The surface this minibinder covered on the dTTP/UTP pyrophosphatase of Hyphomonas neptunium consisted of a helix near the start of the chain and the loops on either side. It offered a nonpolar patch of proline, leucine, alanine and valine, along with charged side chains and exposed backbone. Nothing here was made or measured in a lab: structures and binding outcomes alike are predictions.

Target sequence: MPGSAPLILASASPRRLELLAQIGIVPDRVAPTDIDETRRKAESPRELALRLAREKAAACDAEGAFVLAADTVVALGQRNLEKAADETEAADFLRLLSGRAHQCITGVAVRAPSGQIVSRAVLARVKMKRLTEAEIAAYVASGDWKGKAGGYGIQGAAGGFVTAINGSYTAIVGLPLYETKSLLEGLGYRR

Starting binder: MSEVARRANKIIEDAMRPGTLDSAYDAGARLLALVSNGPRDKPEEYIRAADIIKEFGREQIRKQGKPDKQAEDFFVEVREFVEEHVRAMRQ

The predicted pose of the binder on its target:
């Protein structure tokens, strides 16, 4: 029997690559997909994260491979805080999150070589301390908000803003490792 | 040659043979895994490899004939991540 089919990560996120490395998984390829990420009418943040993960896995042009895709949504109630476009928006997001709890939802999807797709939405709740304008300005100036839903990354300096987490830390970072491993193994992925 | 240099050079060579944006992405992924779990005999060689992979990735972006911010950001972030790991090795 040939070895297990190759694994493709349909994401350009180094954080997801580093997370996979922590559990000994190195994708054979990185092949980011370009899909329409527009939120549908009446779609919840959880439904959005799950749909986008599934659509990214489906859109990957790779026959005979396992495809892993994910999408992370930061939500304040039903409001989705996407990746900030610039420093002004990043600061505005931090003002919105300041002194409140918010949700971080990561959808994970795995496509088997057969074309079967399985997925999970993994939710975590994050409490943030009240931020001063000086703290917001310093964080935004650092650039650590770039490319991250909600305008911050918990692994960096913004970890000092977080007072509590309920749920999966790796889901907050960008890829829930327990669920990812479970989906891969459930579809027969072997390293 | 150091064990870091030997393994990093293989990553680079494997990427340059196809010479595509895809193989540059793959090199970034392999280097991240190596710096996270691999040898520490000459940590500065990880930085050298990350710089080579970043420039190689930028070359592939240029060949596309249009900007690609997602790809550019990936190679920049890989370099930063590698530097953080190397810094931690010096403790």
């Amino acid at each position: 029997m040939p070895g297990s089919a190759p694994l493709i990560l349909a994401s350009a996120s180094p954080r997801r690559l580093e997370l996979l490395a922590q559990i000994g998984i190195v994708p054979d390829r990185v092949a980011p997909t370009d899909i329409d990420e527009t939120r549908r009418k009446a779609e919840s943040p959880r439904e959005l994260a799950l749909r986008l993960a599934r659509e990214k896995a489906a859109a990957c042009d790779a026959e005979g491979a396992f495809v892993l895709a994910a999408d992370t949504v930061v939500a304040l109630g039903q409001r989705n805080l996407e990746k900030a476009a610039d420093e002004t928006e990043a600061a505005d997001f931090l003002r919105l999150l300041s002194g409140r709890a918010h949700q971080c939802i990561t959808g994970v999807a795995v496509r088997a070589p057969s074309g079967q797709i399985v997925s999970r939405a993994v939710l975590a709740r994050v409490k943030m301390k009240r931020l001063t304008e000086a703290e917001i300005a310093a964080y935004v100036a650092s650039g650590d908000w770039k490319g991250k839903a909600g305008g911050y990354g918990i692994q960096g300096a913004a970890g000092g803003f977080v007072t509590a987490i309920n749920g999966s830390y790796t889901a907050i970072v960008g890829l829930p490792l327990y669920e990812t491993k479970s989906l891969l193994e459930g579809l027969g992925y072997r390293r | 040659m150091s064990e870091v240099a030997r393994r990093a050079n293989k990553i680079i060579e494997d990427a340059m043979r196809p010479g595509t944006l895809d193989s540059a992405y793959d090199a970034g992924a392999r280097l991240l895994a190596l710096v996270s779990n691999g040898p520490r005999d000459k940590p500065e060689e990880y930085i050298r490899a990350a710089d080579i992979i970043k420039e190689f990735g930028r070359e592939q972006i240029r060949k596309q004939g249009k900007p690609d911010k997602q790809a550019e950001d990936f190679f920049v972030e890989v370099r930063e991540f590698v530097e953080e790991h190397v810094r931690a090795m010096r403790q």

The 91-residue binder met this surface with its second and fourth helices. Each variant below made one replacement in the running best, which at the outset was the starting design, and was compared with it.

## Variant 1: Y25L

With Y25L, the design was predicted to bind far worse. Tyr25, on the binder's second helix, had rested against the target's Ala12, Val30 and Pro32. The leucine variant could not be placed reliably on the target. Leucine is hydrophobic, but it lacks tyrosine's reach, flat ring and hydroxyl.

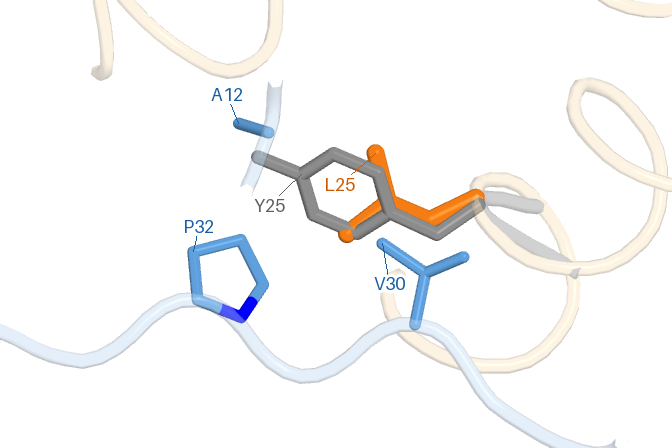
Y25L laid onto the earlier design's pose, with the old side chain gray, the new one orange and the target's Ala12, Val30 and Pro32 blue. The close-ups each come from a single predicted structure, whose polar contacts are dashed; the text goes by what most predictions agree on, which may be fewer bonds.

## Variant 2: Y25I

Y25I was also predicted to bind far worse, and it gave no trustworthy model of the complex. Isoleucine branches closer to the backbone than leucine, yet neither shape seemed able to stand in for tyrosine against the target's loops.

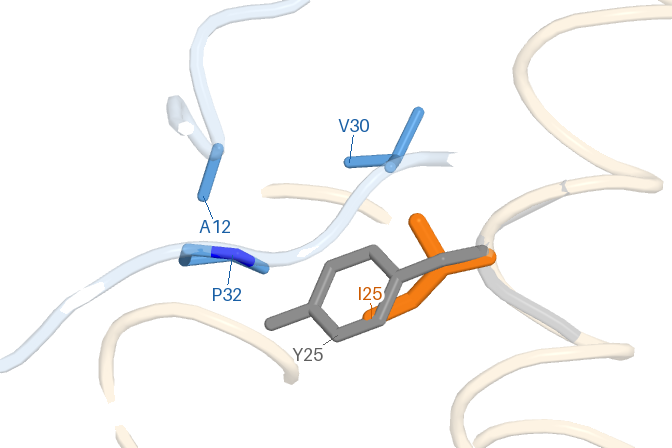
Y25I laid onto the earlier design's pose, beside the target's Ala12, Val30 and Pro32.

## Variant 3: A29G

A29G made predicted binding worse. The methyl group of Ala29, on the binder's second helix, had touched the target's Leu17, and without it the binder's placement became uncertain. Glycine may have left a gap, loosened the helix through its flexibility, or both.

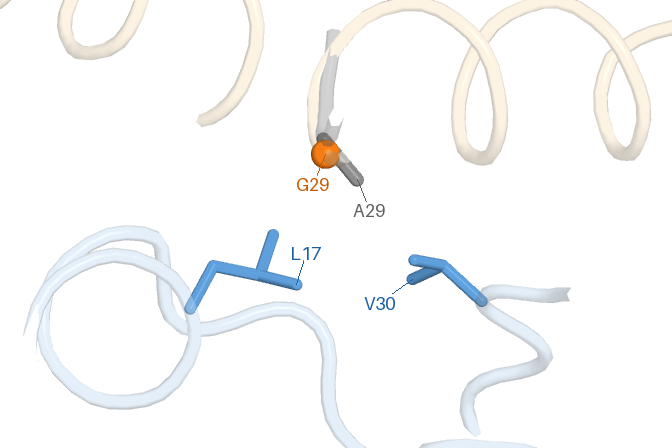
A29G with the target's Leu17 and Val30.

## Variant 4: Y25F

The Y25F variant was predicted to bind far worse. Phenylalanine kept the ring and dropped only the hydroxyl, yet no dependable pose emerged. All three replacements of the binder's Tyr25 lacked that group, which suggests that it mattered. The contacts did not explain why, as they showed no hydrogen bond from Tyr25 to the target.

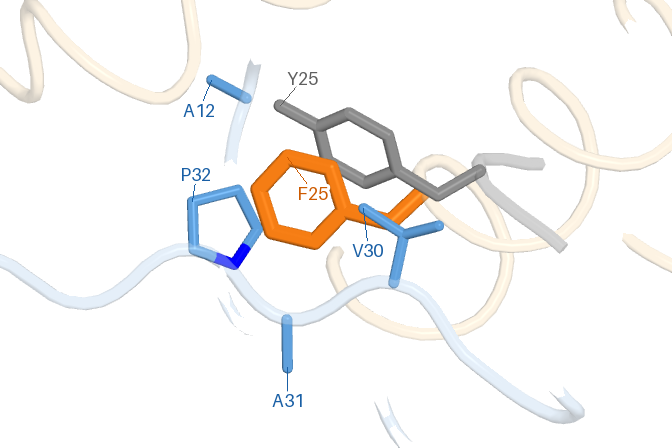
Y25F near the target's Ala12, Val30, Ala31 and Pro32.

## Variant 5: H85Y

H85Y was predicted to bind better and became the running best. His85, on the binder's fourth helix, had only grazed the target's Glu18. Tyrosine lay against that glutamate and formed a hydrogen bond to it, probably because its longer side chain brought a donor within reach. Elsewhere, the binder's Arg30 gained a hydrogen bond to the backbone of the target's Asp28.

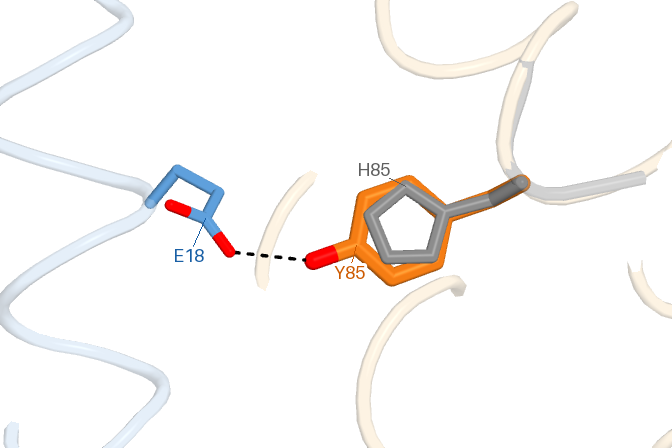
H85Y beside the target's Glu18.

## Variant 6: F81I

Adding F81I gave a design predicted to bind far better, and it was carried forward with H85Y. Phe81, on the binder's fourth helix, had contacted the target's Pro14, Arg15 and Glu18. Isoleucine kept Pro14 and Arg15, while the binder's Glu84 gained a salt bridge to that same arginine. The smaller side chain may have given the charged pair room to meet.

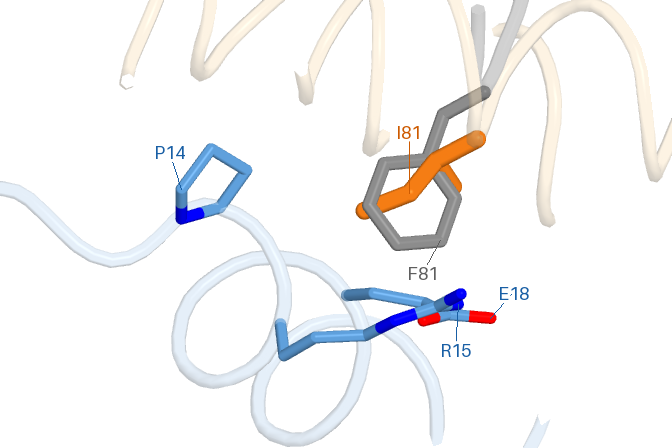
F81I with the target's Pro14, Arg15 and Glu18.

## Variant 7: A33Y

A33Y left predicted binding about the same and was not kept. Ala33, on the binder's second helix, had touched the target's Val26, whereas tyrosine spread across Ala21, Gly24 and Ile25 as well. The contacts alone did not explain why this wider coverage brought no benefit.

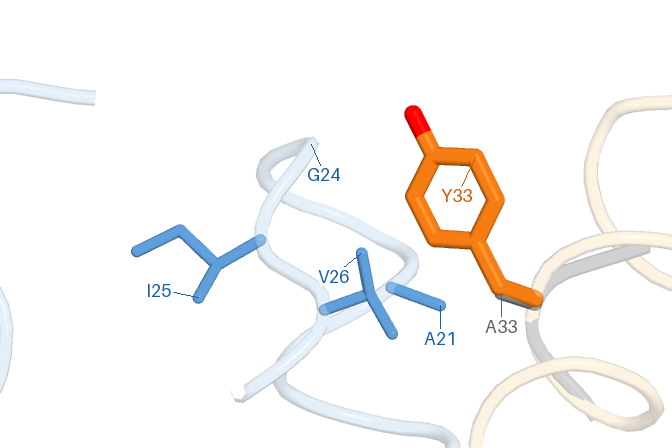
A33Y against the target's Ala21, Gly24, Ile25 and Val26.

## Variant 8: D26R

The charge reversal D26R was predicted to bind about as well as the running best, which stayed in place. Asp26, on the binder's second helix, had hydrogen-bonded to the target's backbone at Val30; arginine did so at Asp28 instead. The binder's Arg30 lost its own bond there and its Ala33 left the target's Val26, while its Gln70 reached the target's Pro32. Gains and losses may have cancelled.

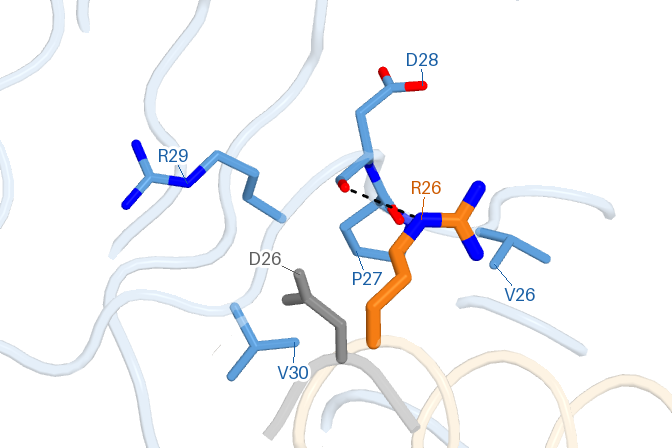
D26R alongside the target's stretch from Val26 to Val30.

## Variant 9: F74I

Predicted binding was far worse with F74I. Phe74, on the binder's fourth helix, had covered the target's Ala12, Pro14 and Leu17, and the variant had no convincing pose. Isoleucine was probably too short to span this nonpolar patch. The exchange that had helped at binder position 81 thus had the opposite effect two helical turns away.

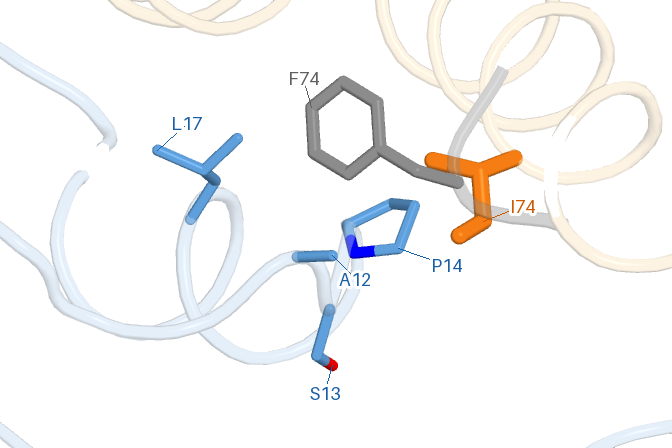
F74I with the target's Ala12, Ser13, Pro14 and Leu17.

## Variant 10: Q70K

Q70K made little difference to predicted binding and was set aside. Like the glutamine before it, this lysine on the binder's fourth helix leaned on the target's Ala12. It added a hydrogen bond to the target's backbone at Thr33 and a salt bridge with Asp34. Such polar links may only have repaid the cost of shedding water and fixing a flexible side chain.

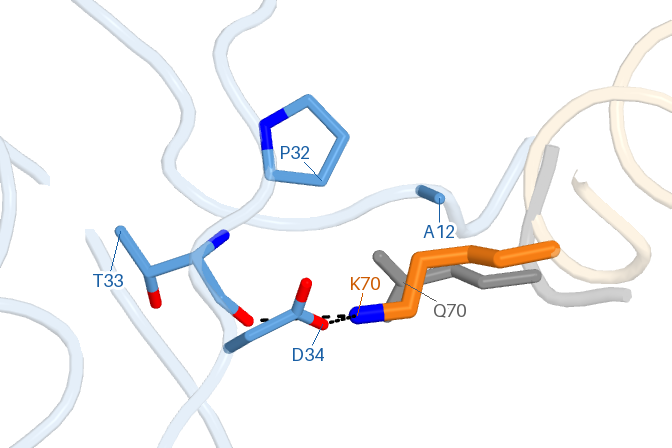
Q70K near the target's Ala12, Pro32, Thr33 and Asp34.

## Variant 11: F74N

F74N was predicted to bind far worse. Asparagine still touched the target's Ala12 and Pro14 and hydrogen-bonded to the Ala12 backbone, but it no longer reached Leu17. The binder's Tyr25 took over from its Gln70 against Ala12, and its Glu80 came close to the target's similarly charged Asp144. Together with F74I, this suggested a need for a broad nonpolar ring here.

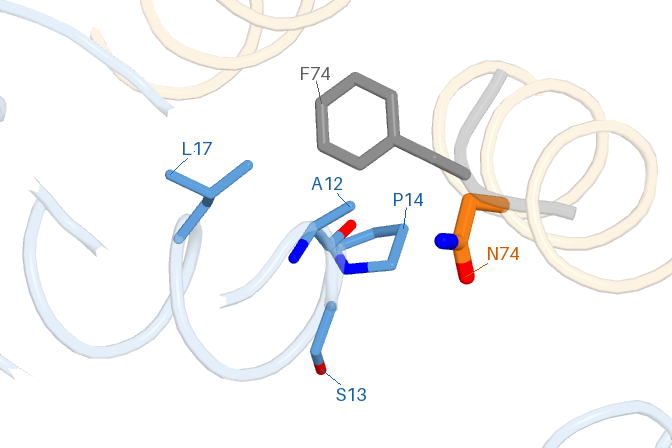
F74N among the target's Ala12, Ser13, Pro14 and Leu17.

## Variant 12: N37W

With N37W, predicted binding was essentially unchanged, so asparagine stayed. Asn37, on the binder's second helix, had made a hydrogen bond to the backbone of the target's Ala21. Tryptophan preserved that link and added contact with the neighbouring Gln22, a polar partner that perhaps offered little to a large ring.

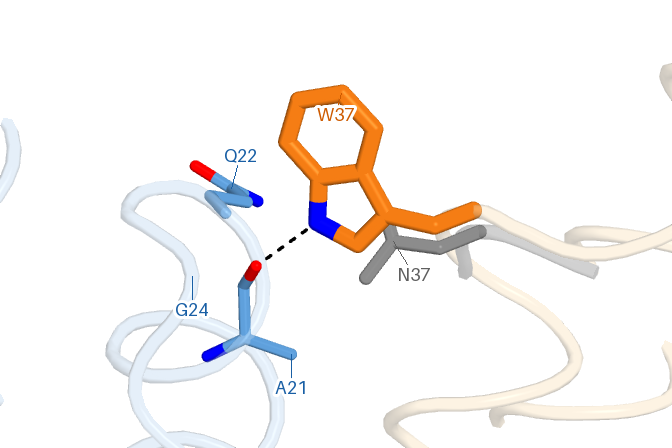
N37W beside the target's Ala21, Gln22 and Gly24.

## Variant 13: S36V

The S36V variant was predicted to bind better, and the replacement joined H85Y+F81I in the running best. Ser36, on the binder's second helix, had hardly reached the target's Glu18 and Ala21. Valine settled against Ala21 and Gln22. Its methyl groups plausibly filled space that the small, polar serine had left open.

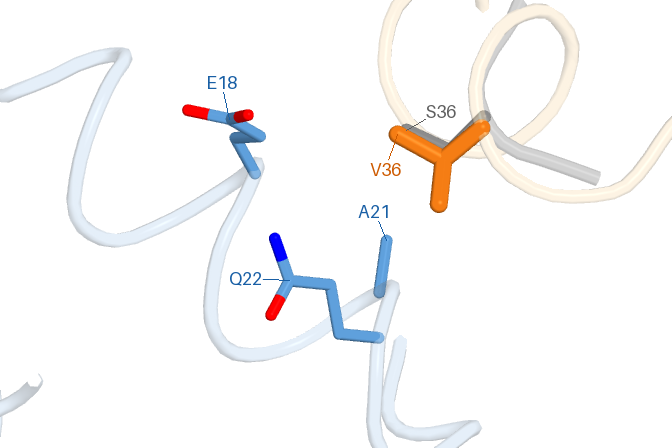
S36V with the target's Glu18, Ala21 and Gln22.

## Variant 14: A33Y

A33Y, now in the design carrying S36V, was again predicted to bind about equally well and was not retained. As before, tyrosine extended the contact from the target's Val26 to Ala21, Gly24 and Ile25. Having valine a turn away apparently made the extra bulk no more useful.

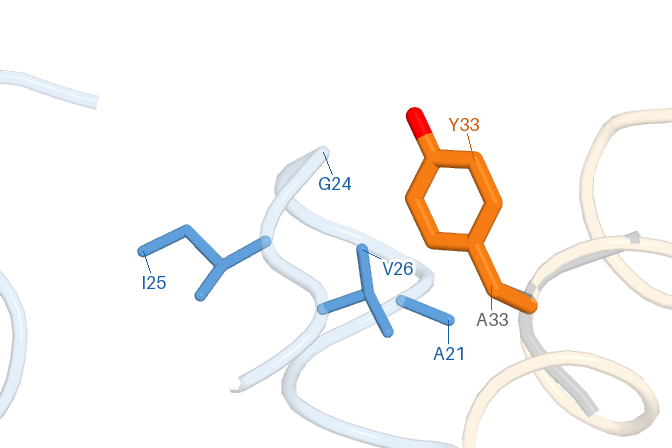
A33Y near the target's Ala21, Gly24, Ile25 and Val26.

## Variant 15: L32M

L32M came out level in predicted binding, and leucine remained. Leu32, on the binder's second helix, had sat against the target's Pro14 and Leu17; methionine shifted to Leu17 and Glu18. The binder's Glu77 lost a salt bridge to the target's Arg15, and its Ile81 lost a contact with Glu18 present in the running best. A flexible nonpolar side chain of similar size seemed tolerable despite these shifts.

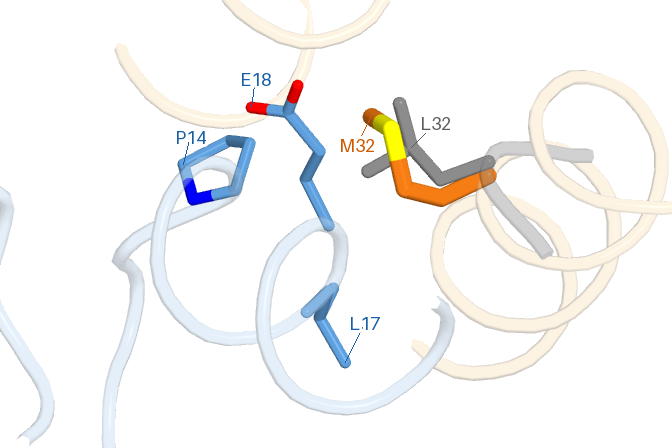
L32M against the target's Pro14, Leu17 and Glu18.

## Variant 16: L32K

With L32K, the binder was predicted to bind far worse. Where leucine had met the target's Pro14 and Leu17, lysine left no reliable pose to inspect. Since the similarly flexible methionine was tolerated, the likely problem was burying a charge against a nonpolar surface.

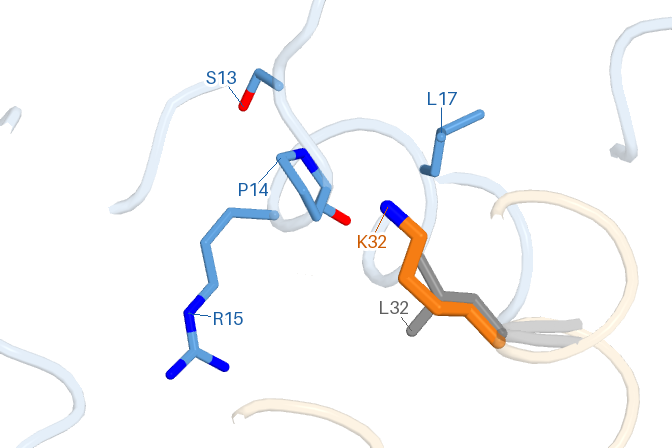
L32K laid onto the earlier design's pose, with the target's Ser13, Pro14, Arg15 and Leu17.

## Variant 17: Y85R

Y85R was predicted to bind much like the running best and did not displace it. Arginine still lay along the target's Glu18, exchanging tyrosine's hydrogen bond for a salt bridge. Both residues reach farther than histidine and can donate hydrogen bonds to a carboxylate, which may explain why they served equally.

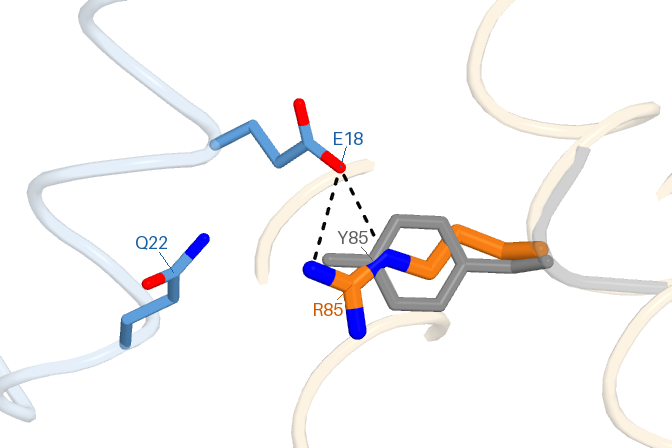
Y85R beside the target's Glu18 and Gln22.

## Variant 18: D26K

Predicted binding held steady with D26K, which was not carried forward. The binder's Asp26 had touched the target's Arg29 and bonded to its backbone at Val30, whereas lysine merely brushed Asp28. The binder's Arg30 and Glu77 also lost their links to the target's Asp28 and Arg15, respectively. The contacts did not explain why these losses cost so little.

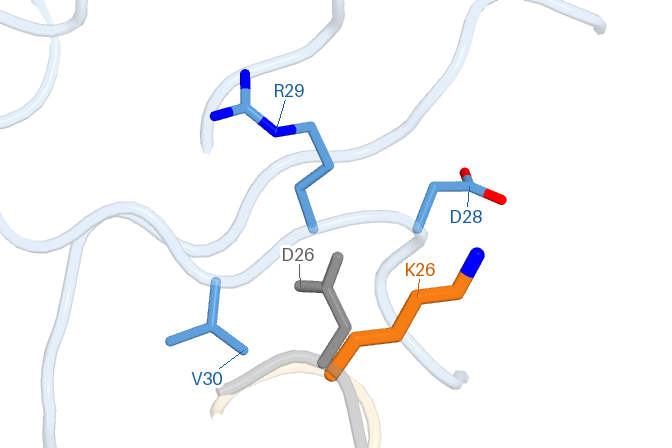
D26K near the target's Asp28, Arg29 and Val30.

## The overall best

The best design carried S36V+F81I+H85Y. It was predicted to bind far better than the start, and its interface was modelled with confidence.

Final binder: MSEVARRANKIIEDAMRPGTLDSAYDAGARLLALVVNGPRDKPEEYIRAADIIKEFGREQIRKQGKPDKQAEDFFVEVREIVEEYVRAMRQ

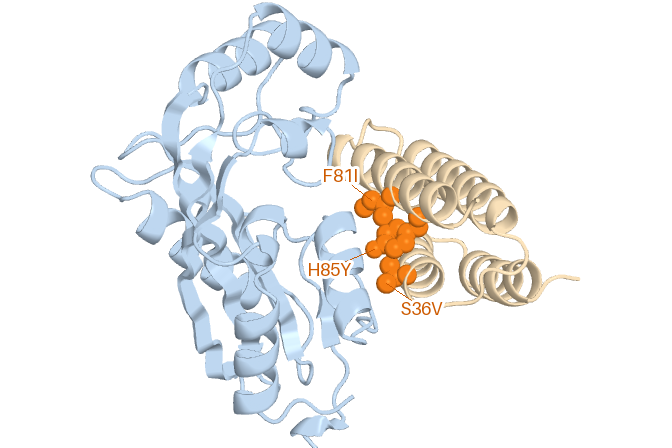
The whole final complex, with the target pale blue, the binder pale orange and the side chains that differ from the start as orange spheres.

## What this target wants from a binder

The predictions favored a closely fitted nonpolar core. On the binder, that meant Phe74 across the target's Ala12, Pro14 and Leu17, with alanine at position 29 and leucine or methionine at 32 also meeting Leu17. The binder's Tyr25 covered the target's Val30 and Pro32, and even phenylalanine could not replace it.

Along the target's helix, the predictions preferred compact, branched side chains at binder positions 36 and 81: valine against the target's Ala21 and Gln22, and isoleucine against Pro14 and Arg15. That arginine paired with the binder's Glu77 and Glu84, while the target's Glu18 was best served by a long hydrogen-bond donor, tyrosine or arginine, at binder position 85.

Binder positions 26, 33, 37 and 70 accepted the replacements tried without a predicted gain, even where contacts were added. The changes to avoid, by these predictions, lay in the core of the interface: giving up the binder's tyrosine at 25 or its ring at 74, putting glycine at 29, or placing a charged lysine at 32.